The target is a PLAT domain-containing protein from Gemmatimonadaceae.

Target sequence: MLLAGCAKPDFTEAVTPEVATSLALLSQQRGDTVSLDITLGGGAPAALGSFTGEVVQPASWRFVQCDAQQPQALLACKAHDSTVRVAAAWAGGTHAGALVRLTYVRAGTALPSDVWTMSVSEAHSVRGQSLADSLQVRAQSVAGVVR

Starting minibinder sequence: GVDLRIEEDPEDPDYVYIILYRESDGEILEKFRRRKGNIGLDPFRNLFRFVLENVLEEDPEYTEEDLEEDLEKVMEKLEKYMEKLRRQ

This is the structural model for those sequences.
Amino acid sequence: MLLAGCAKPDFTEAVTPEVATSLALLSQQRGDTVSLDITLGGGAPAALGSFTGEVVQPASWRFVQCDAQQPQALLACKAHDSTVRVAAAWAGGTHAGALVRLTYVRAGTALPSDVWTMSVSEAHSVRGQSLADSLQVRAQSVAGVVR
Amino acid sequence: GVDLRIEEDPEDPDYVYIILYRESDGEILEKFRRRKGNIGLDPFRNLFRFVLENVLEEDPEYTEEDLEEDLEKVMEKLEKYMEKLRRQ
């Protein structure tokens, strides 16, 4: 609880639209293939410089590959059991949109309850400041069919 | 252990491949392509640690002490290479 100095700040201006950095999983299914994009949002184009995280897949899907979706990336991905660990960095910074695409193929009967989940263990700004406490992570996605 | 080598891209001399490999069998663990003038040490420390943690998880004879030794070694090699590039 922080008292606003016994008075509200002189900034009675409305809170500006959120510009907080966010990472979200967005998925698209085409037939027996799912593309899962770790996607940067929040409008702060150069705030995120790097992150490390994990994506857990449903048993009915098998990881194939990962690809950077913005230039000048350093990217490493490692699959182990139902998890893909991801480490990525952009020395020149990032912009809103897809950062990393994970590609999966069907390995069993797909279920409506199939969910990919993500956790992020480290994230840093382009200046090297940790974003762990301020980064919003929308950690779940369900594959949707694209027509 | 794990070691680092750096190879120029034969298709484009402005680029290098930064390669982590297992010394015992020569297996390439990861390979990063970067423009020579745009190599950042901090992002690489994180990426190298990530790769070495994968080895730690998969190889029961690889220890946390091995990881820290290899990380220091590969970072020193990258740093020396970057110093060499700055002098040119």

Every structure and outcome here is a computed prediction, with no assay behind it.

## Design 1: Glu30Leu

With Glu30Leu, the binder's predicted affinity falls sharply. In the starting design, which is the template until something beats it, Glu30 on binder strand 3 rests against target Ala76. Leucine looks like a reasonable partner for alanine, yet the mutant has no reliable binding pose. That small contact doesn't explain the loss.

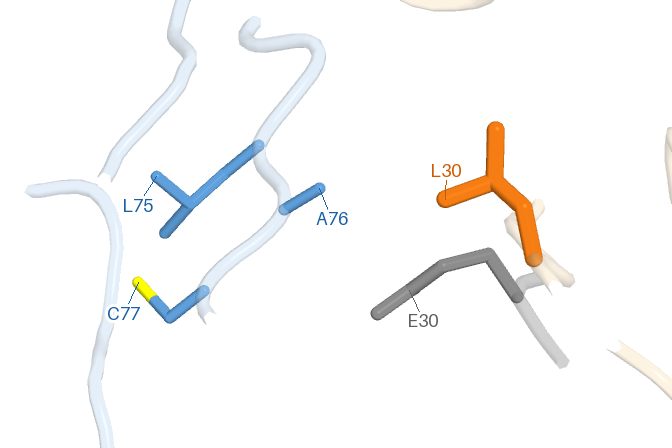
Glu30Leu, with the old side chain gray, the new one orange, and target Leu75, Ala76 and Cys77 blue. Only one of the repeated predictions is pictured each time, with dashes for its possible hydrogen bonds; only those that persist from model to model count as bonds in the text.

## Design 2: Phe50Met

Swapped into the template, Phe50Met severely impairs predicted binding. Phe50, on binder helix 1, lies across target strand residues Thr52, Ala76, Cys77, Lys78, Arg85, Val86 and Ala87. With methionine, the binder's placement becomes uncertain. A flexible chain, though hydrophobic, probably cannot cover this patch as a flat ring does.

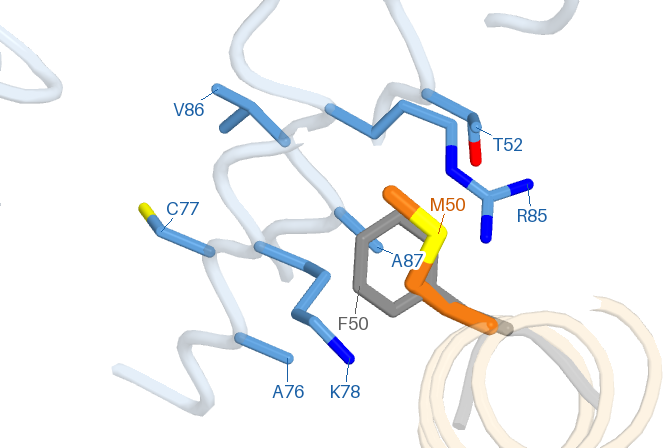
Phe50Met with target Thr52, Ala76 to Lys78, and Arg85 to Ala87.

## Design 3: Pro43Trp

The Pro43Trp variant's computed affinity decreases. Pro43, early in binder helix 1, only grazes target Leu74 and Ala89. Tryptophan may be too bulky here, though there is no dependable pose to check that against.

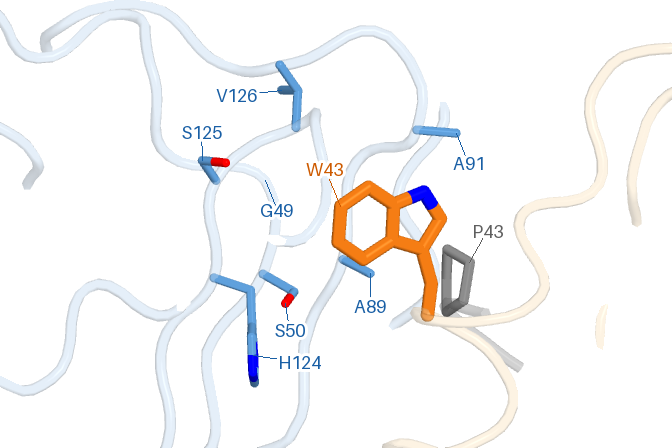
Pro43Trp near target Gly49, Ser50, Ala89, Ala91 and Val126.

## Design 4: Asn46Leu

For the Asn46Leu variant, the predicted strength of binding grows substantially. Asn46 on binder helix 1 merely brushes target Ser50, Glu122 and His124. Leucine packs against target Ala87, and neighboring binder Leu47 gains contact with target Leu75. Replacing a poorly engaged amide likely extends the helix's hydrophobic contact surface. This becomes the template.

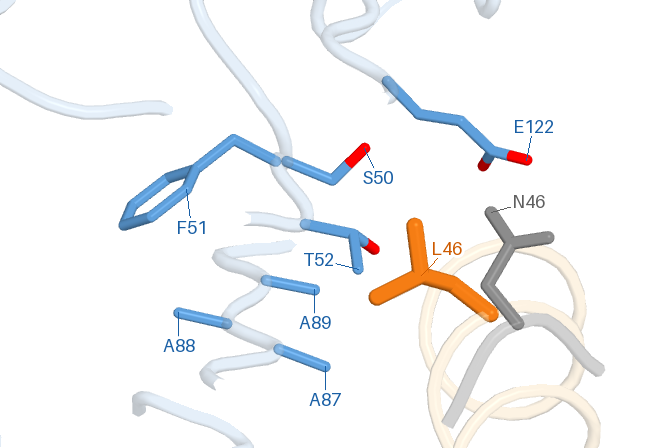
Asn46Leu among target Ser50 to Thr52, Ala87 to Ala89, and Glu122.

## Design 5: Phe50Tyr

With Phe50Tyr, modelled affinity drops steeply. The template's phenylalanine covers target Ala76 to Lys78 and Arg85 to Ala87, while tyrosine yields no convincing complex. The only addition is a hydroxyl, so the site may lack room or a hydrogen-bond partner for it.

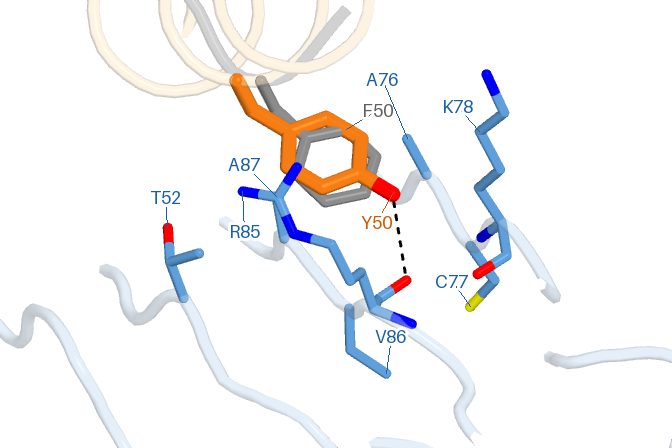
Phe50Tyr beside target Thr52, Ala76, Lys78, Arg85 and Ala87.

## Design 6: Phe44Ile/Asn54Gln

Introducing Phe44Ile/Asn54Gln weakens predicted binding. Both helix 1 positions keep their target partners: residue 44 touches Leu74, and residue 54 leans on Lys78 and hydrogen-bonds to Arg85.

Around them, target Lys78 loses its salt bridge to binder Glu58, gaining one to binder Glu30 and a hydrogen bond to the backbone of binder Leu29. Binder Phe50 trades target Cys77 for Thr52. This arrangement may be less favorable, but neither mutation can be blamed alone.

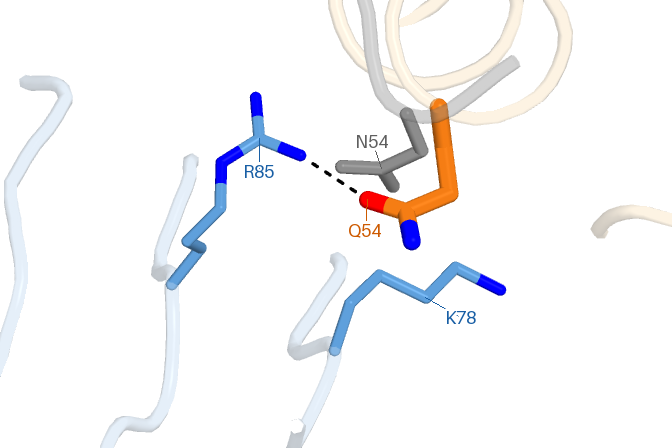
The Asn54Gln mutation with target Lys78 and Arg85.

## Design 7: Phe50Ile

The Phe50Ile variant's expected affinity decreases greatly. The ring's packing around target Ala76 and Ala87 gives way to an uncertain pose. Isoleucine is shorter and beta-branched, which again suggests that hydrophobicity without the matching shape is insufficient.

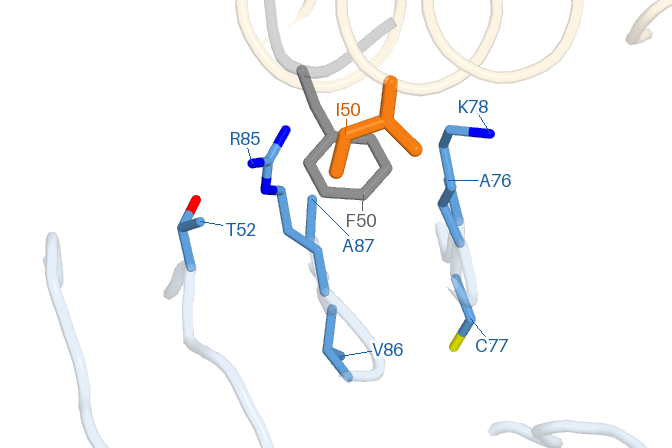
Phe50Ile facing target Ala76 to Lys78 and Arg85 to Ala87.

## Design 8: Glu30Gly

For Glu30Gly, computed binding strength shrinks drastically. Binder Glu30 only skims target Ala76 in this template, and glycine makes no consistent contact, so the contacts again explain little. Since leucine also fares badly, glutamate may contribute through its charge or by supporting the binder's fold.

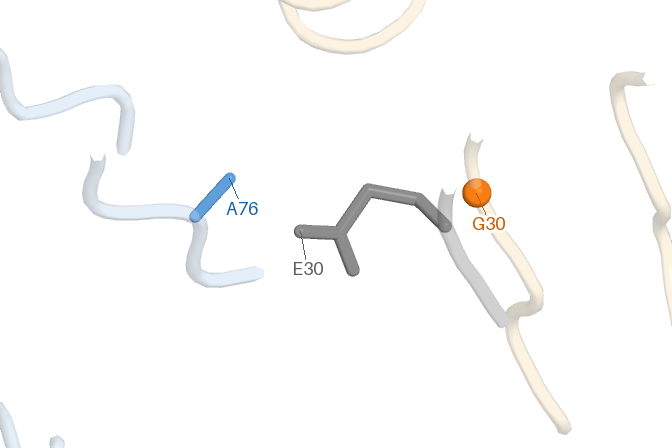
Glu30Gly next to target Ala76.

## Design 9: Phe44Ile/Leu47Trp

With Phe44Ile/Leu47Trp, predicted affinity falls a long way. On the template's helix 1, Phe44 meets target Leu74, and Leu47 nestles among target Leu74, Leu75, Ala76 and Ala87. The double mutant cannot be placed with confidence. Tryptophan plausibly overcrowds that snug spot, although its effect can't be separated from the isoleucine's.

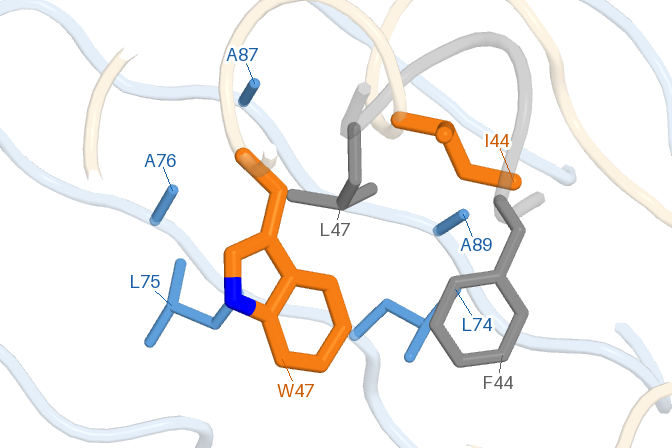
Phe44Ile/Leu47Trp with target Leu74 to Ala76, Ala87 and Ala89.

## Design 10: Phe44Val

Placed in the template, Phe44Val impairs modelled binding. Valine still reaches target Leu74, but binder Leu47 loses its contacts with target Leu75 and Ala87. The larger ring may therefore help seat the neighboring part of the helix.

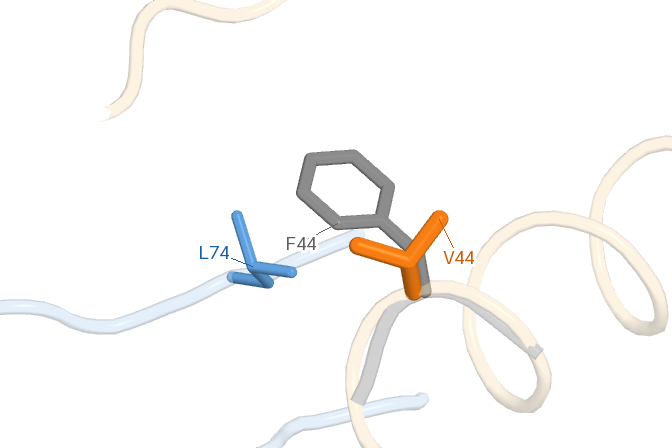
Phe44Val against target Leu74.

## Design 11: Phe50Asp

The Phe50Asp variant's predicted affinity decreases sharply. An acid might seem suited to target Lys78 and Arg85, yet no trustworthy pose emerges. Aspartate probably sacrifices the ring's packing while bringing a charge onto nonpolar target Ala76 and Ala87.

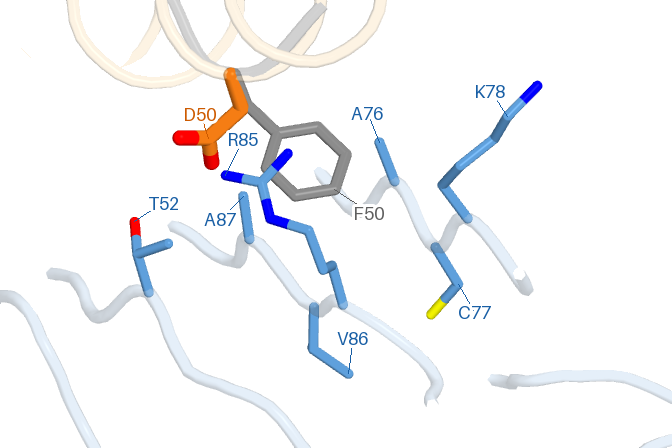
Phe50Asp laid onto the template's pose, with target Ala76, Lys78, Arg85 and Ala87.

## Design 12: Phe50Asn

For Phe50Asn, the expected strength of binding shrinks severely. Neutral asparagine also leaves the complex unresolved, so charge alone is unlikely to explain the aspartate result. The simpler reading is that the target patch around Ala76 and Ala87 needs a broad, nonpolar ring.

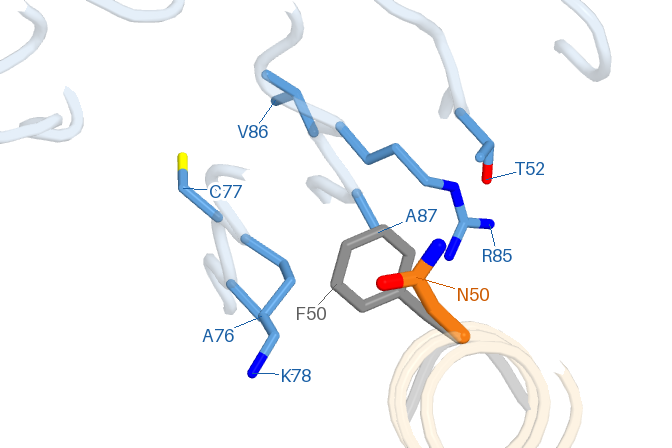
Phe50Asn overlaid on the template's pose, with target Ala76 to Lys78 and Arg85 to Ala87.

## Design 13: Asn38Tyr

With Asn38Tyr, predicted affinity stays about where it was. Asn38, in a binder loop, lightly touches target Gln72, and tyrosine finds no lasting partner. Apparently little is lost or gained, and the template keeps asparagine.

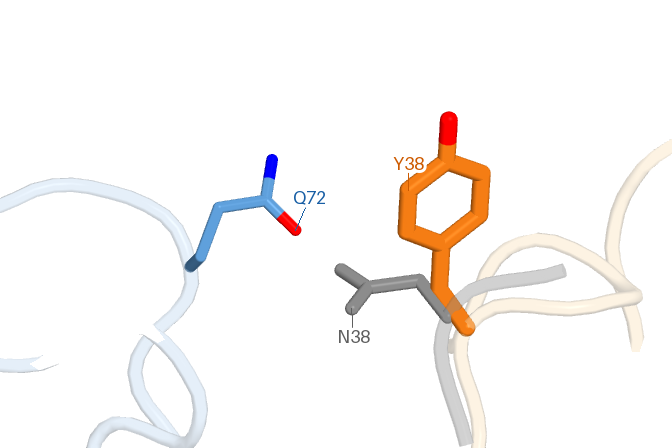
Asn38Tyr near target Gln72.

## Design 14: Arg34Gln

Swapping in Arg34Gln boosts computed binding. Arg34 on binder strand 3 hydrogen-bonds to the backbone of target Gln72 and Ala73 and lies against Leu74. Glutamine keeps that packing but gives up the bonds, while binder Tyr15 gains a hydrogen bond to target Gln72. A shorter, neutral side chain may sit more comfortably beside the hydrophobic leucine. The template now carries Arg34Gln/Asn46Leu.

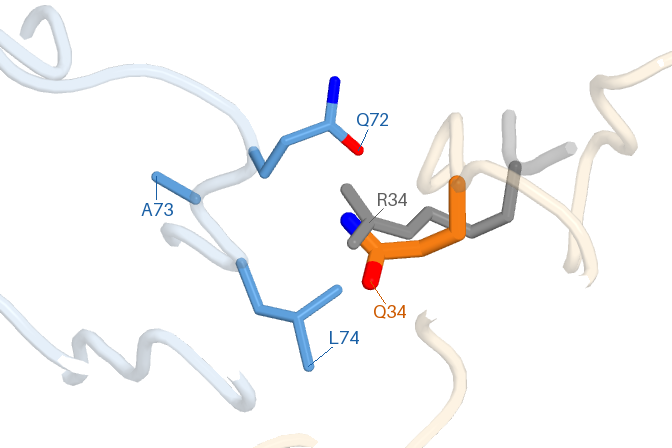
Arg34Gln with target Gln72, Ala73 and Leu74.

## Design 15: Gln34Arg/Gly40Asn

The Gln34Arg/Gly40Asn variant's modelled affinity decreases greatly. Arginine stays against target Leu74 and regains its bond to the Gln72 backbone, while binder Tyr15 loses its bond to that residue. In the binder loop, Asn40 packs against target Ala91, which glycine hardly reaches. Undoing the previous gain probably contributes, but these contacts don't account for so large a drop.

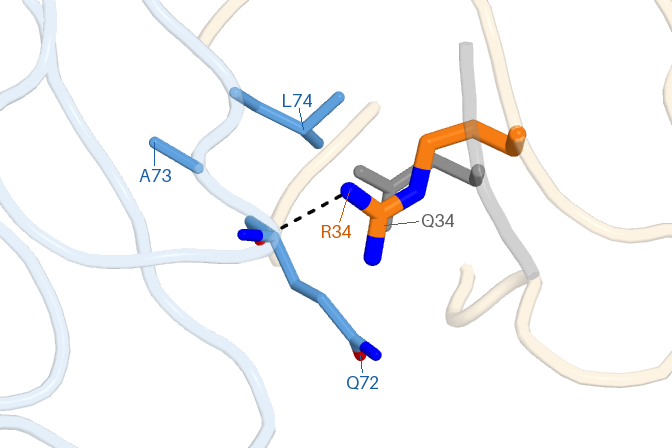
The Gln34Arg mutation beside target Gln72, Ala73 and Leu74.

## Design 16: Leu46His/Leu47Ile

For Leu46His/Leu47Ile, predicted binding strength persists at about the template's level. Binder residue 46 leaves target Ala87 for Ser50 and Phe51, hydrogen-bonding to the Phe51 backbone and to Thr52. Binder Ile47 keeps target Leu74 and Ala87 but loses Leu75 and Ala76.

Elsewhere, binder Phe50 exchanges target Cys77 for Thr52, and binder Tyr15 and Pro43 lose target Gln72 and Ala89, respectively. The new polar contacts may offset the losses. Both leucines stay in the template.

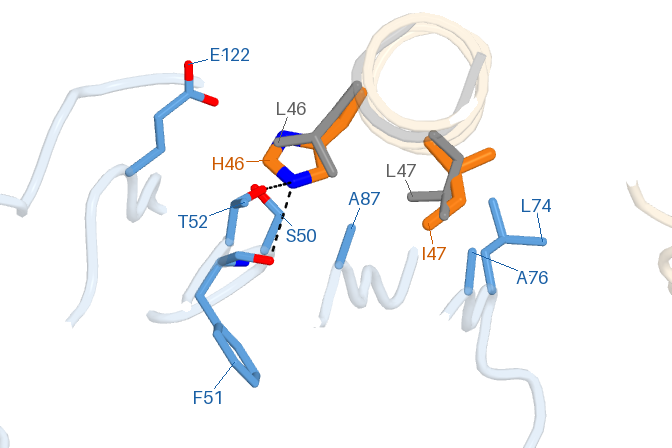
Leu46His/Leu47Ile with target Ser50 to Thr52, Leu74, Ala76 and Ala87.

## Design 17: Gly40Asn/Pro43Gln

With Gly40Asn/Pro43Gln, predicted affinity rises. In the template, binder Gly40 just grazes target Ala91, and binder Pro43 rests on target Ala89 and Ala91. Now Asn40 hydrogen-bonds to the backbone of target Val126, while Gln43 stays against Ala89 and bonds to the target backbone at Gly49, Trp90 and Ala91. Amides both donate and accept hydrogen bonds, which likely suits this exposed backbone.

Binder Asn38 also gains target Ala91, and binder Leu46 gains target Phe51 and Glu122. In return, binder Tyr15 loses target Gln72, and binder Leu47 loses target Leu75 and Ala76. The credit belongs to the pair, and both mutations enter the template.

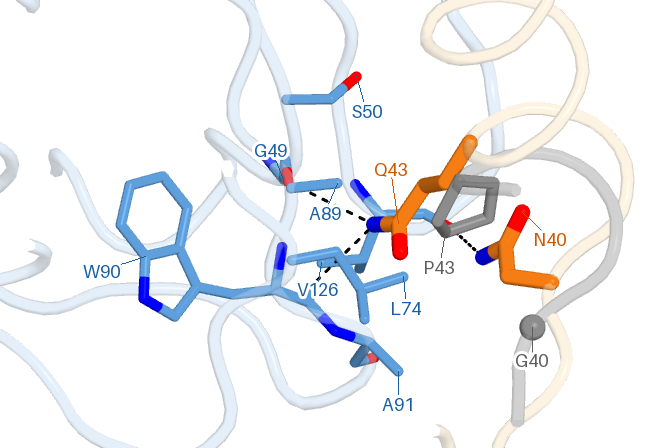
Gly40Asn/Pro43Gln with target Gly49, Ala89, Trp90, Ala91 and Val126.

## Design 18: Arg33Gly

Added to the template, Arg33Gly leaves predicted binding essentially unaltered. Either residue at this strand 3 position makes only glancing contact with target Leu74, so the side chain seems to matter little to the interface. The mutation is not kept.

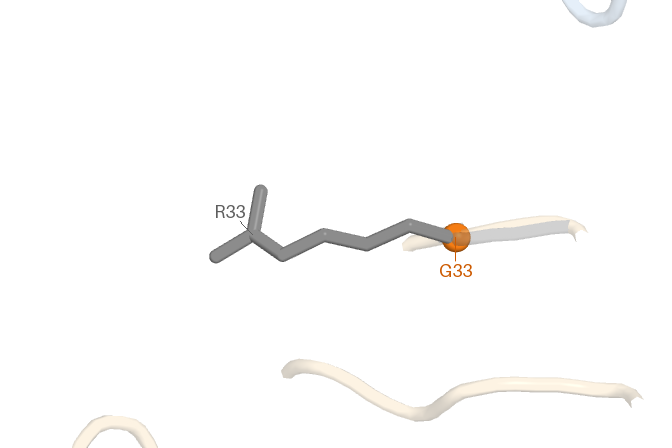
Arg33Gly, with no target residue close enough to draw.

## What the predictions favor

The best overall is design 17, Arg34Gln/Gly40Asn/Pro43Gln/Asn46Leu, with a confidently modelled interface and far better predicted binding than the start.

Final sequence: GVDLRIEEDPEDPDYVYIILYRESDGEILEKFRQRKGNINLDQFRLLFRFVLENVLEEDPEYTEEDLEEDLEKVMEKLEKYMEKLRRQ

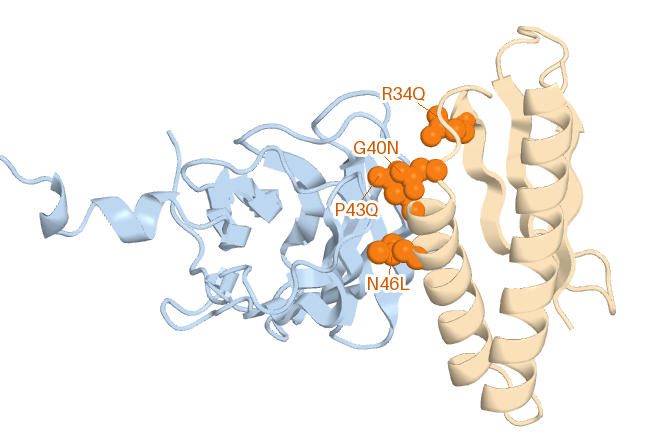
The final complex, with the target pale blue, the binder pale orange and side chains that differ from the start as orange spheres.

The predictions favor a binder helix that lays a closely fitted hydrophobic face across the target's strands. Binder Phe50 covers the patch around target Ala76 and Ala87, while binder Phe44 and Leu47, joined by Phe32 from strand 3, gather around target Leu74. At binder position 46, leucine is much preferred to asparagine, although histidine is tolerated alongside Ile47.

Around that core, they favor neutral amides on the binder: Gln34 beside target Leu74, and Asn40 together with Gln43 bonding to the target backbone. Target Lys78 and Arg85 pair with binder Glu58 and Glu53, respectively, and binder Asn54 touches both, though none of these is tested alone.

The changes to avoid are replacing binder Phe50, even with tyrosine, shrinking Phe44, and replacing Glu30, however minor its contacts look. Tryptophan is disfavored at position 43, and at 47 when paired with Ile44.